The target is a bacterial member of the Activator of Hsp90 ATPase 1 family, possibly a single domain of the full protein. The family takes its name from a protein that stimulates the ATPase activity of the chaperone Hsp90. The binder is a nanobody, a single antibody domain that meets its target mainly through three loops, CDR1, CDR2 and CDR3. Structures and binding effects here are all model predictions, not experimental findings.

Target sequence: MIIHQEALIDASPADVYEVLTDGQKFAAATGMPARLGDREGETFSIFDGRVEGRQVELVRGERIVQAWRFGAAHPSCWDAGVYSVVRFTLAAQEGGTRFVIDHTGVPAEWLEHISGGYPTFYQQPLERYFAALARS

Starting nanobody sequence: EVQLQESGGGLVQAGGSLRLSCAASGSISRFFVMGWYRQAPGKQREVVAVILSGGSTKYVDSVKGRFTISRDNAKNTVYLQMNSLKPEDTAVYYCNVLLHWFKEVEEWGKGTLVTVSS

The predicted pose of the binder on its target:
Amino acid sequence: MIIHQEALIDASPADVYEVLTDGQKFAAATGMPARLGDREGETFSIFDGRVEGRQVELVRGERIVQAWRFGAAHPSCWDAGVYSVVRFTLAAQEGGTRFVIDHTGVPAEWLEHISGGYPTFYQQPLERYFAALARS
Amino acid sequence: EVQLQESGGGLVQAGGSLRLSCAASGSISRFFVMGWYRQAPGKQREVVAVILSGGSTKYVDSVKGRFTISRDNAKNTVYLQMNSLKPEDTAVYYCNVLLHWFKEVEEWGKGTLVTVSS
Repeated sequence: MIIHQEALIDASPADVYEVLTDGQKFAAATGMPARLGDREGETFSIFDGRVEGRQVELVRGERIVQAWRFGAAHPSCWDAGVYSVVRFTLAAQEGGTRFVIDHTGVPAEWLEHISGGYPTFYQQPLERYFAALARS
Repeated sequence: EVQLQESGGGLVQAGGSLRLSCAASGSISRFFVMGWYRQAPGKQREVVAVILSGGSTKYVDSVKGRFTISRDNAKNTVYLQMNSLKPEDTAVYYCNVLLHWFKEVEEWGKGTLVTVSS
């Protein structure tokens, strides 16, 4: 069972990568506290603890792979040891970034719910973040 | 906007039972996650039980085997059957629903008081 979504972000792949791997930038984009870095094997906690995981593979400006779950602050957090895998792929396209989300291993009951949230929690925050920088 | 109305609380002796109801109404007509929470005097509000639209449930350990959450999707109503009640279950009980991935409705209901006497 696979979630696949794509969006165009009006920023370079390097800049999109930095927002997705820097806790202060991620928190600024999403409006919620985040602990997140760019070191493979490092745990993260984003959306004020509602999503947790571990950075699995990091290729600067190109790819981010995470073990990902609804975490302890989520009212229906996943059982201990239950993770899904998300891969963000970033590719230069027409002066911006083709942002690709591939999310696998999601428990079947959660598939539609998680898929439906990506525009709100990733795509739109990224767009707003870079639009605000362009005006500054 | 979503409005939440809890009912069914009351005074009951230890070992007794109560059934709580909560109707969710407003501009959004379907919710993936519905849940019950409680707040005992001097404590923070805690999750008691949640139920997904497909029927999967999760309970805090202290109520497992005694409480049962259920829902009526057509009525946007969530229920909590509370059996074998203990004085420690005394609290104001609230329902809520999740908007999107994890956002609770900001305007909680008034709740319904459950008092369990020894």

Residues are numbered sequentially along each chain. The site on the target combines several surfaces. Helical residues E109, W110, E112, H113, I114, G117, Y118, F121 and Y122 offer acidic groups beside aromatic and aliphatic ones. Strand residues R50, V51, W68 and F70 lie close by, as do loop residues M32, F47, H74, P75, S76, C77 and D79. A binder here meets greasy surface, negative charge and exposed backbone within a small area. The starting nanobody is the first working design, and each new design is compared with the working design of its moment.

The first design carries F to I at position 102, in CDR3. In the working design, F102 packs against the target's M32, F47, R50, H74 and F121. The mutation is predicted to bind worse, so F102 stays. I102 still reaches M32, F47, R50 and F121, and its backbone hydrogen-bonds to R50, but contact with H74 is gone. Elsewhere, binder R30 and E104 gain salt bridges to target E112 and R50, while S56 and H100 lose hydrogen bonds to E109 and H113. With gains and losses so mixed, the contacts don't settle the cause.

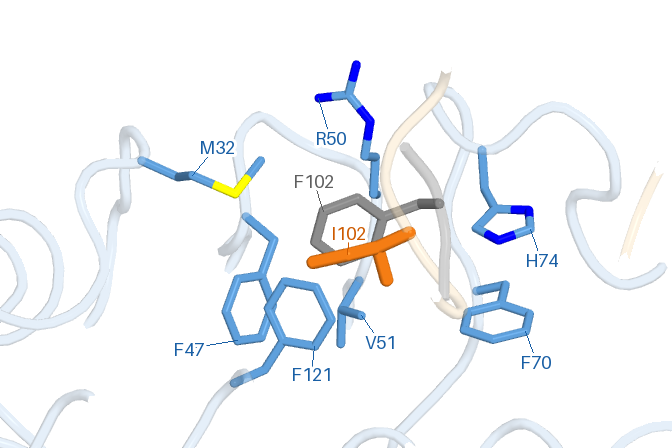
Close-up of F to I at position 102, with the old side chain gray, the new one orange, and target residues including M32, F47, R50 and H74 blue. These views use one predicted model apiece and draw its polar contacts as dashes; the text follows the consensus of the predictions, so the two can differ.

The next design changes S to T at position 56, in CDR2, where the S56 side chain hydrogen-bonds to the target's E109. The mutation is computed to be neutral, leaving predicted affinity about the same, and S56 is kept. T56 preserves the hydrogen bond and adds some packing against E109. Both side chains carry a hydroxyl, which probably explains why so little changes.

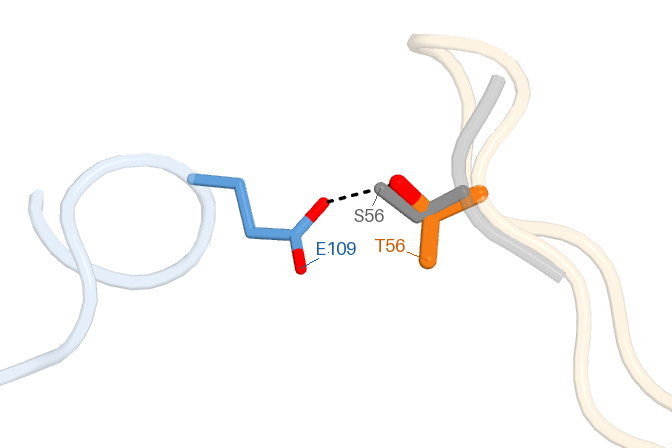
Close-up of S to T at position 56, beside target residue E109.

Two CDR2 mutations come together in the following design: L to V at position 52 and G to R at position 54. L52 packs on E109 and W110 of the target, whereas G54 has no steady contact. The pair is expected to reduce affinity, and neither mutation is carried forward. V52 keeps both of its neighbors, and R54 now lies against E109. In CDR3, H100 moves from F121 toward G116 and G117. R54 brings a positive charge to an acidic residue without a predicted benefit, and the contacts don't show which mutation is responsible.

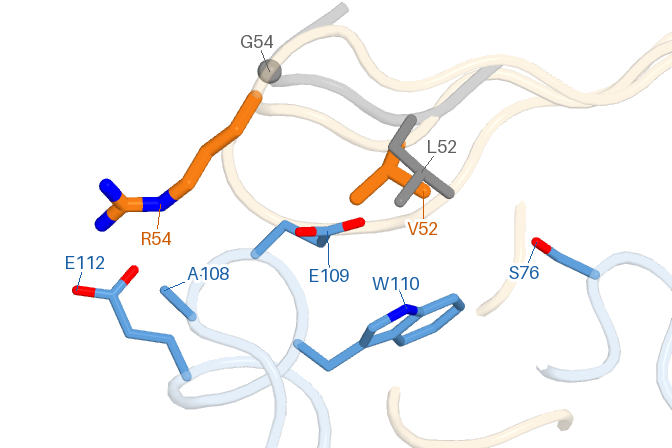
Close-up of L to V at position 52 and G to R at position 54, near target residues E109, W110 and E112.

A triple design combines G to R at position 55 and K to L at position 58, both in CDR2, with H to I at position 100 in CDR3. G55 touches nothing steadily. The K58 side chain hydrogen-bonds to the backbone of target C77, while H100 packs on F121 and makes a backbone hydrogen bond to H113. Together the mutations are computed to be strongly unfavorable, and the working design is unchanged. The model offers no placement reliable enough for new contacts to be read. Replacing K58 with a side chain that cannot hydrogen-bond may contribute, but the three effects cannot be separated.

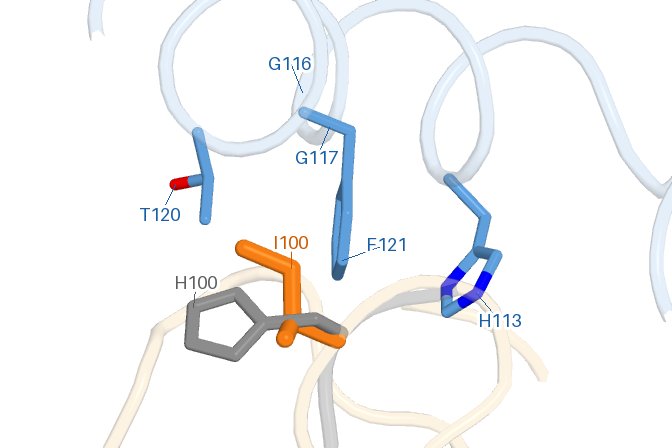
Close-up of H to I at position 100, near target residues H113, T120 and F121.

Position 53, in CDR2, changes from S to R in the next design. S53 has no steady contact with the target. This single mutation is predicted to improve binding, and R53 joins the working design. The new side chain makes no steady contact either, and F102 even loses its packing on H74, so the contacts don't explain the gain. One possibility is a longer-range attraction between the positive charge of R53 and the acidic residues on the target's helix.

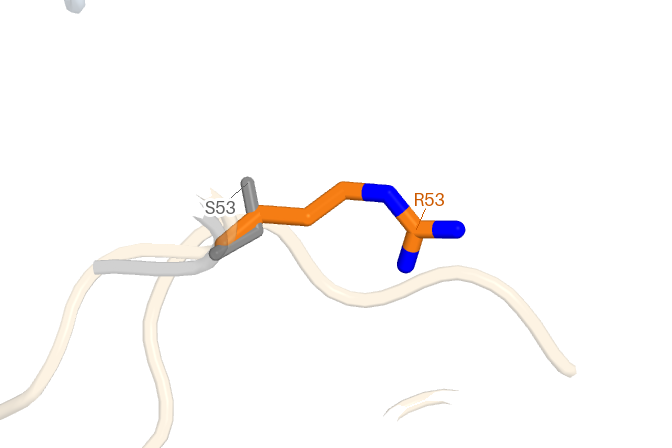
Close-up of S to R at position 53, where no target residue is close enough to be drawn.

The next design pairs V to L at position 33, in CDR1, with H to N at position 100, in CDR3. V33 packs on the target's W110. H100 packs on T120 and F121, and its backbone hydrogen-bonds to H113. The pair is expected to enhance affinity, and both mutations are carried forward. L33 now rests on S76 and N100 on F121. The backbones of G54, G55 and S56 all gain hydrogen bonds to E109, although backbone bonds from H100 and W101 to H113 disappear. The firmer hold of CDR2 on E109 may account for the gain, but neither mutation can claim it alone.

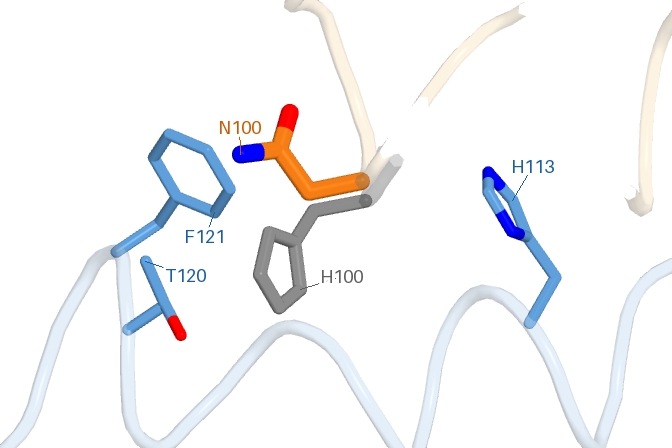
Close-up of H to N at position 100, near target residues H113, T120 and F121.

With L33 in place, a design tries L to I at position 33 together with L to D at position 98, in CDR3. L33 packs on S76 of the target, and L98 on P75. The combination is predicted to impair binding, so both leucines remain. I33 sits only loosely near H74, S76 and W110, and D98 has no more than a glancing approach to H113. R30 gains a salt bridge to E112 and N100 a hydrogen bond to T120, yet the prediction still falls. A charged side chain is a poor substitute for a greasy one against P75, which may be part of the reason.

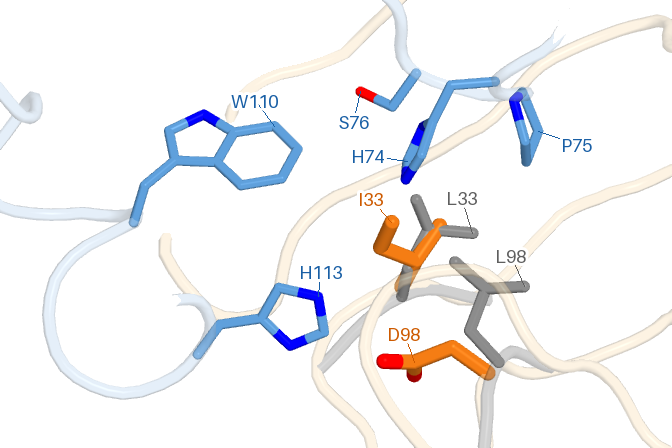
Close-up of L to I at position 33 and L to D at position 98, near target residues P75, S76, W110 and H113.

Three aromatic residues change in the next design: F to M at position 32 in CDR1, and W to F at position 101 and F to T at position 102 in CDR3. F32 packs on E109, W110 and H113. W101 is surrounded by W68, F70, H113, I114, G117, Y118, F121 and Y122, with its side chain hydrogen-bonded to the backbone of H113 and I114 and its own backbone bonded to H74. F102 lies against M32, F47, R50, V51, F70, H74 and F121. The design is predicted to bind far worse, and all three residues stay as they were. The predicted placement is too uncertain to describe new contacts. Losing so much aromatic surface at once is a likely contributor, though no single change can be blamed.

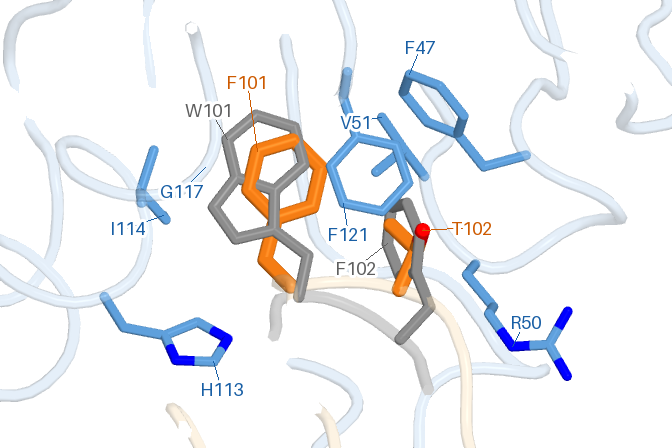
Close-up of W to F at position 101 and F to T at position 102, near target residues F47, H113, I114 and F121.

Another triple design has G to S at position 55, N to T at position 100 and F to Y at position 102. G55 makes a backbone hydrogen bond to E109, N100 packs on F121, and F102 keeps the broad contacts just described. The set is computed to be strongly unfavorable, and none of it is retained. T100 still packs on F121. Y102 retains M32, F47, R50 and F121 and gains a backbone hydrogen bond to R50, but gives up V51, F70 and H74. The backbone bonds from G54, G55 and S56 to E109 are all lost, which may matter most, though the mutations remain entangled.

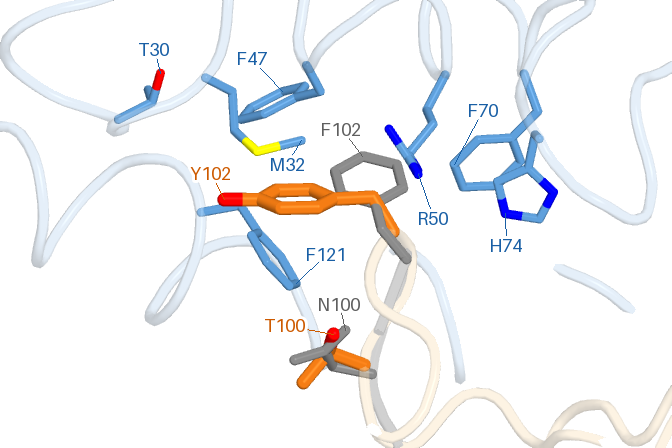
Close-up of F to Y at position 102 and N to T at position 100, near target residues M32, R50, H74 and F121.

The next design joins L to G at position 33, S to T at position 56 and F to L at position 102. L33 packs on S76, S56 hydrogen-bonds to E109 through both backbone and side chain, and F102 has its wide set of greasy neighbors. Affinity is expected to be reduced sharply, and the working design stands. No trustworthy arrangement emerges from which to read contacts. G33 has no side chain to cover the target, a plausible but unproven part of the loss.

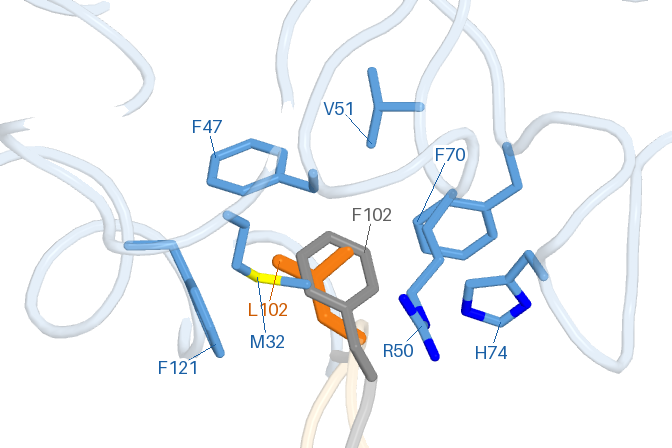
Close-up of F to L at position 102, near target residues M32, F47, F70 and H74.

L to K at position 52, R to S at position 53 and W to F at position 101 are then tested as a group. L52 packs on E109 and W110, R53 only skirts E109 and E112, and W101 fills its aromatic surroundings while bonding to the H113 and I114 backbone. The group is predicted to impair binding severely, and all three mutations are dropped. K52 forms a salt bridge to E109 and a hydrogen bond to S76, while S53 touches nothing steadily. F101 keeps W68, F70, I114, G117 and F121, but its side chain cannot hydrogen-bond. CDR2's backbone bonds to E109 also vanish. The new salt bridge evidently doesn't make up for the combined losses.

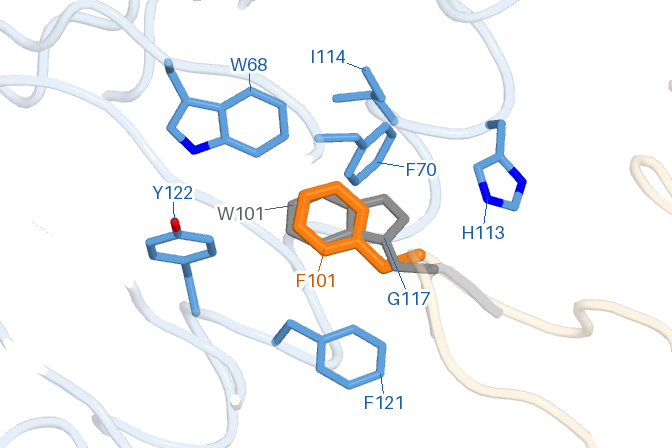
Close-up of W to F at position 101, near target residues W68, F70, H113 and Y122.

A single mutation, W to Y at position 101, tests the same CDR3 residue alone. W101 has the same aromatic surroundings and backbone hydrogen bonds as before. The change is predicted to bind far worse, and W101 is kept. Y101 packs only on H113, G116, G117 and F121, with a backbone hydrogen bond to H113. Contact with W68, F70, I114, Y118 and Y122 is lost, as are the side-chain bonds to the H113 and I114 backbone. The smaller ring probably fills this part of the target less well.

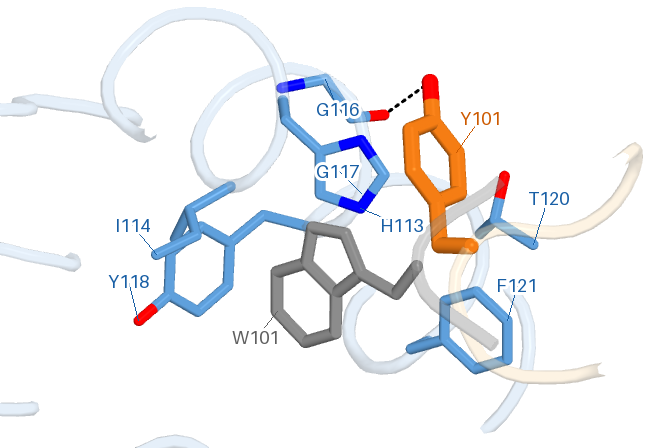
Close-up of W to Y at position 101, near target residues H113, I114, Y118 and F121.

The next design brings together F to H at position 32, R to Y at position 53 and G to Q at position 55. F32 packs on E109, W110 and H113, R53 lies loosely near E109 and E112, and G55 makes its backbone bond to E109. The trio is computed to be strongly unfavorable, and the earlier residues remain. None of the three new residues makes steady contact. Binder F31 picks up E112 and H113, and L33 gains W110, but the CDR2 backbone bonds to E109 are gone. Swapping a greasy ring for a more polar one at position 32 may contribute, without being isolated here.

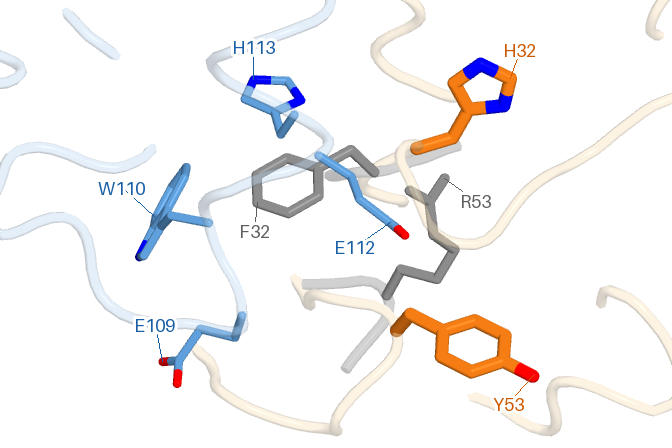
Close-up of F to H at position 32 and R to Y at position 53, near target residues E109, W110, E112 and H113.

Position 56 returns in a design with S to F as its only mutation. S56 holds E109 by hydrogen bonds from both its side chain and its backbone. The mutation is expected to reduce affinity greatly, and S56 is retained. F56 packs on E109 but makes neither bond, and G54 loses its backbone bond to the same residue. A large side chain that cannot hydrogen-bond appears poorly matched to this acidic partner.

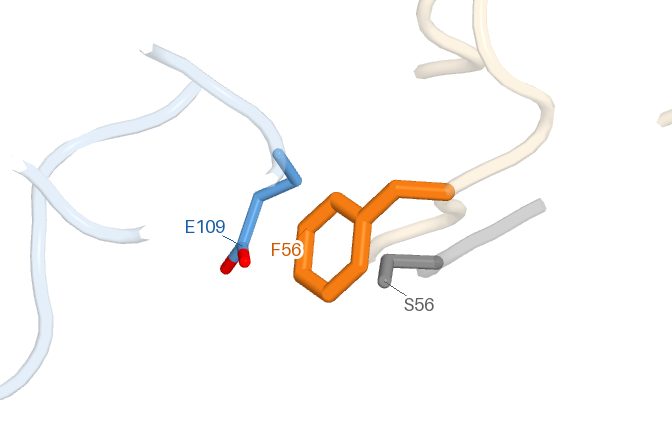
Close-up of S to F at position 56, beside target residue E109.

F to N at position 32, L to Y at position 33 and S to G at position 56 form the next combination. F32 packs on E109, W110 and H113, L33 on S76, and S56 bonds to E109. Binding is predicted to be far worse, and no mutation advances. N32 keeps only H113, while Y33 covers both S76 and W110. G56 touches nothing steadily, and the G54 and G55 bonds to E109 disappear. The loss of the hydroxyl at position 56 is a reasonable suspect, but not a proven one.

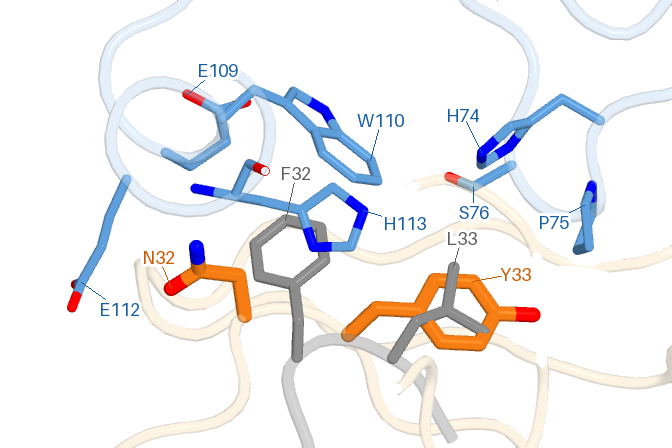
Close-up of L to Y at position 33 and F to N at position 32, near target residues S76, E109, W110 and H113.

Three neighboring CDR3 mutations follow: L to K at position 99, F to V at position 102 and K to Q at position 103. L99 and K103 have no steady target contact, whereas F102 packs on M32, F47, R50, V51, F70, H74 and F121. Together they are predicted to improve binding, and all three enter the working design. K99 remains free of the target, and Q103 only grazes M32. V102 keeps M32, F47, R50 and F121 and makes a backbone hydrogen bond to R50, while W101 gains F47. A smaller residue at position 102 may let W101 settle closer to F47, but the share of each mutation is unknown.

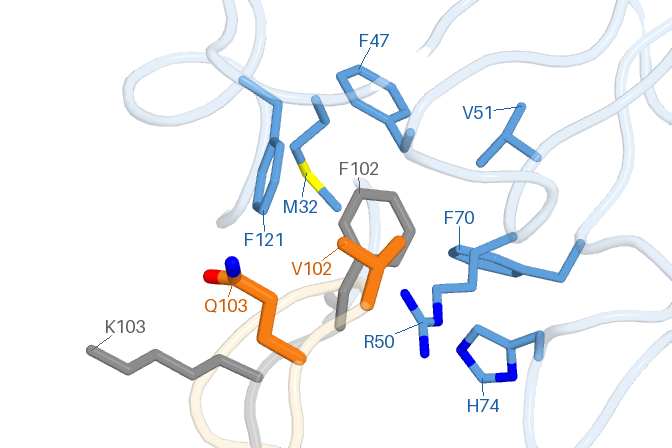
Close-up of F to V at position 102 and K to Q at position 103, near target residues M32, F47, R50 and H74.

The next design takes the new Q103 and changes Q to Y. Q103 comes no closer than a light touch on M32. The mutation is computed to be unfavorable, and Q103 stays. Y103 packs on both M32 and F121, so it has more contact but a poorer prediction. The bulk of the ring may cost more than its packing returns, though the contacts don't show how.

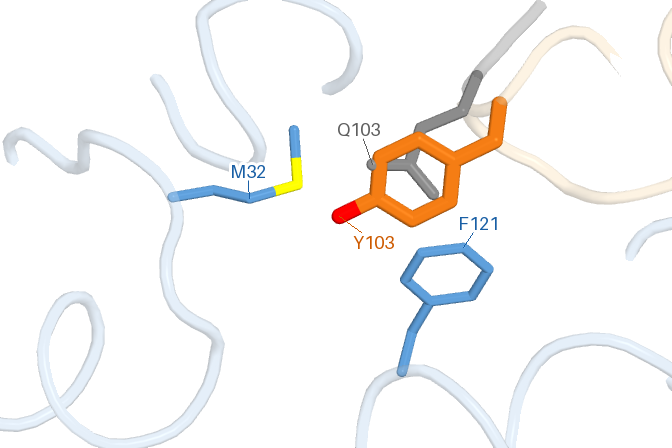
Close-up of Q to Y at position 103, near target residues M32 and F121.

One more combination joins F to W at position 32, L to G at position 33 and K to T at position 58. F32 packs on E109, W110 and H113, and L33 on P75 and S76. The K58 side chain hydrogen-bonds to the C77 backbone and forms a salt bridge to D79. The design is predicted to bind far worse, and the working design is left intact. Its placement is too poorly defined to assign new contacts. T58 has no charge to pair with D79 and G33 no side chain to cover P75, so either could contribute.

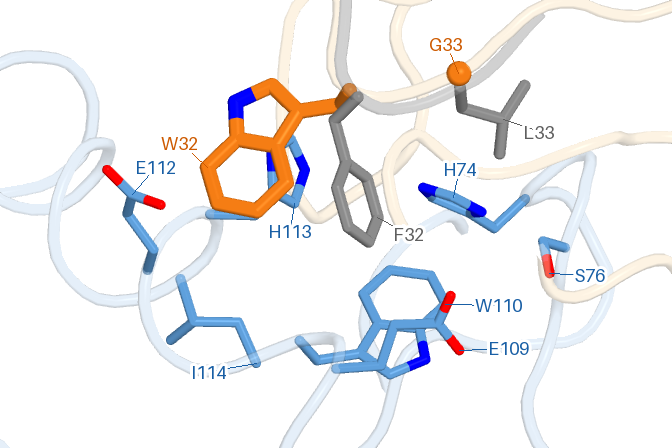
Close-up of F to W at position 32 and L to G at position 33, laid onto the earlier design's pose, near target residues S76, E109, W110 and H113.

The best design is therefore the one carrying R53, L33, N100, K99, V102 and Q103, and it is predicted to bind far better than the starting nanobody.

Best design sequence: EVQLQESGGGLVQAGGSLRLSCAASGSISRFFLMGWYRQAPGKQREVVAVILRGGSTKYVDSVKGRFTISRDNAKNTVYLQMNSLKPEDTAVYYCNVLKNWVQEVEEWGKGTLVTVSS

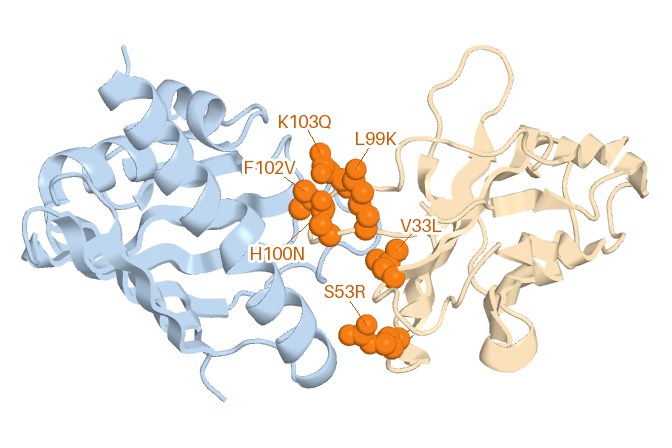
The whole complex, with the target pale blue, the binder pale orange, and the side chains that differ from the start shown as orange spheres.

What the predictions favor is a binder anchored by W at position 101. Its large ring fills the surface formed by W68, F70, I114, F121 and their neighbors, and its side chain bonds to the target's backbone. Y alone is far worse there, and F appears only in poor combinations. F at position 32 and L at position 52 cover E109 and W110, while L at positions 33 and 98 suits P75 and S76. Support for these four is less direct, because their replacements were always tested in company.

CDR2 needs a small hydroxyl side chain at position 56 to hold E109. T is about as good as S in the starting design, but F is far worse in the later one. G at positions 54 and 55 supports backbone bonds to E109, and every design that replaces either is predicted to do worse, always alongside other mutations. Positive charge is favored at position 53, where R alone helps and forms a salt bridge to E112 in the best design, and probably at position 58, where K meets D79 and the C77 backbone.

Position 102 favors a compact greasy residue, but only with caution: V succeeds alongside K99 and Q103, whereas I alone fails in the starting design. N at position 100 likewise succeeds only with L33. The predictions advise against shrinking W101, putting bulk at position 56 or an aromatic ring at position 103, and trusting added contacts or a new salt bridge to make up for a lost anchor.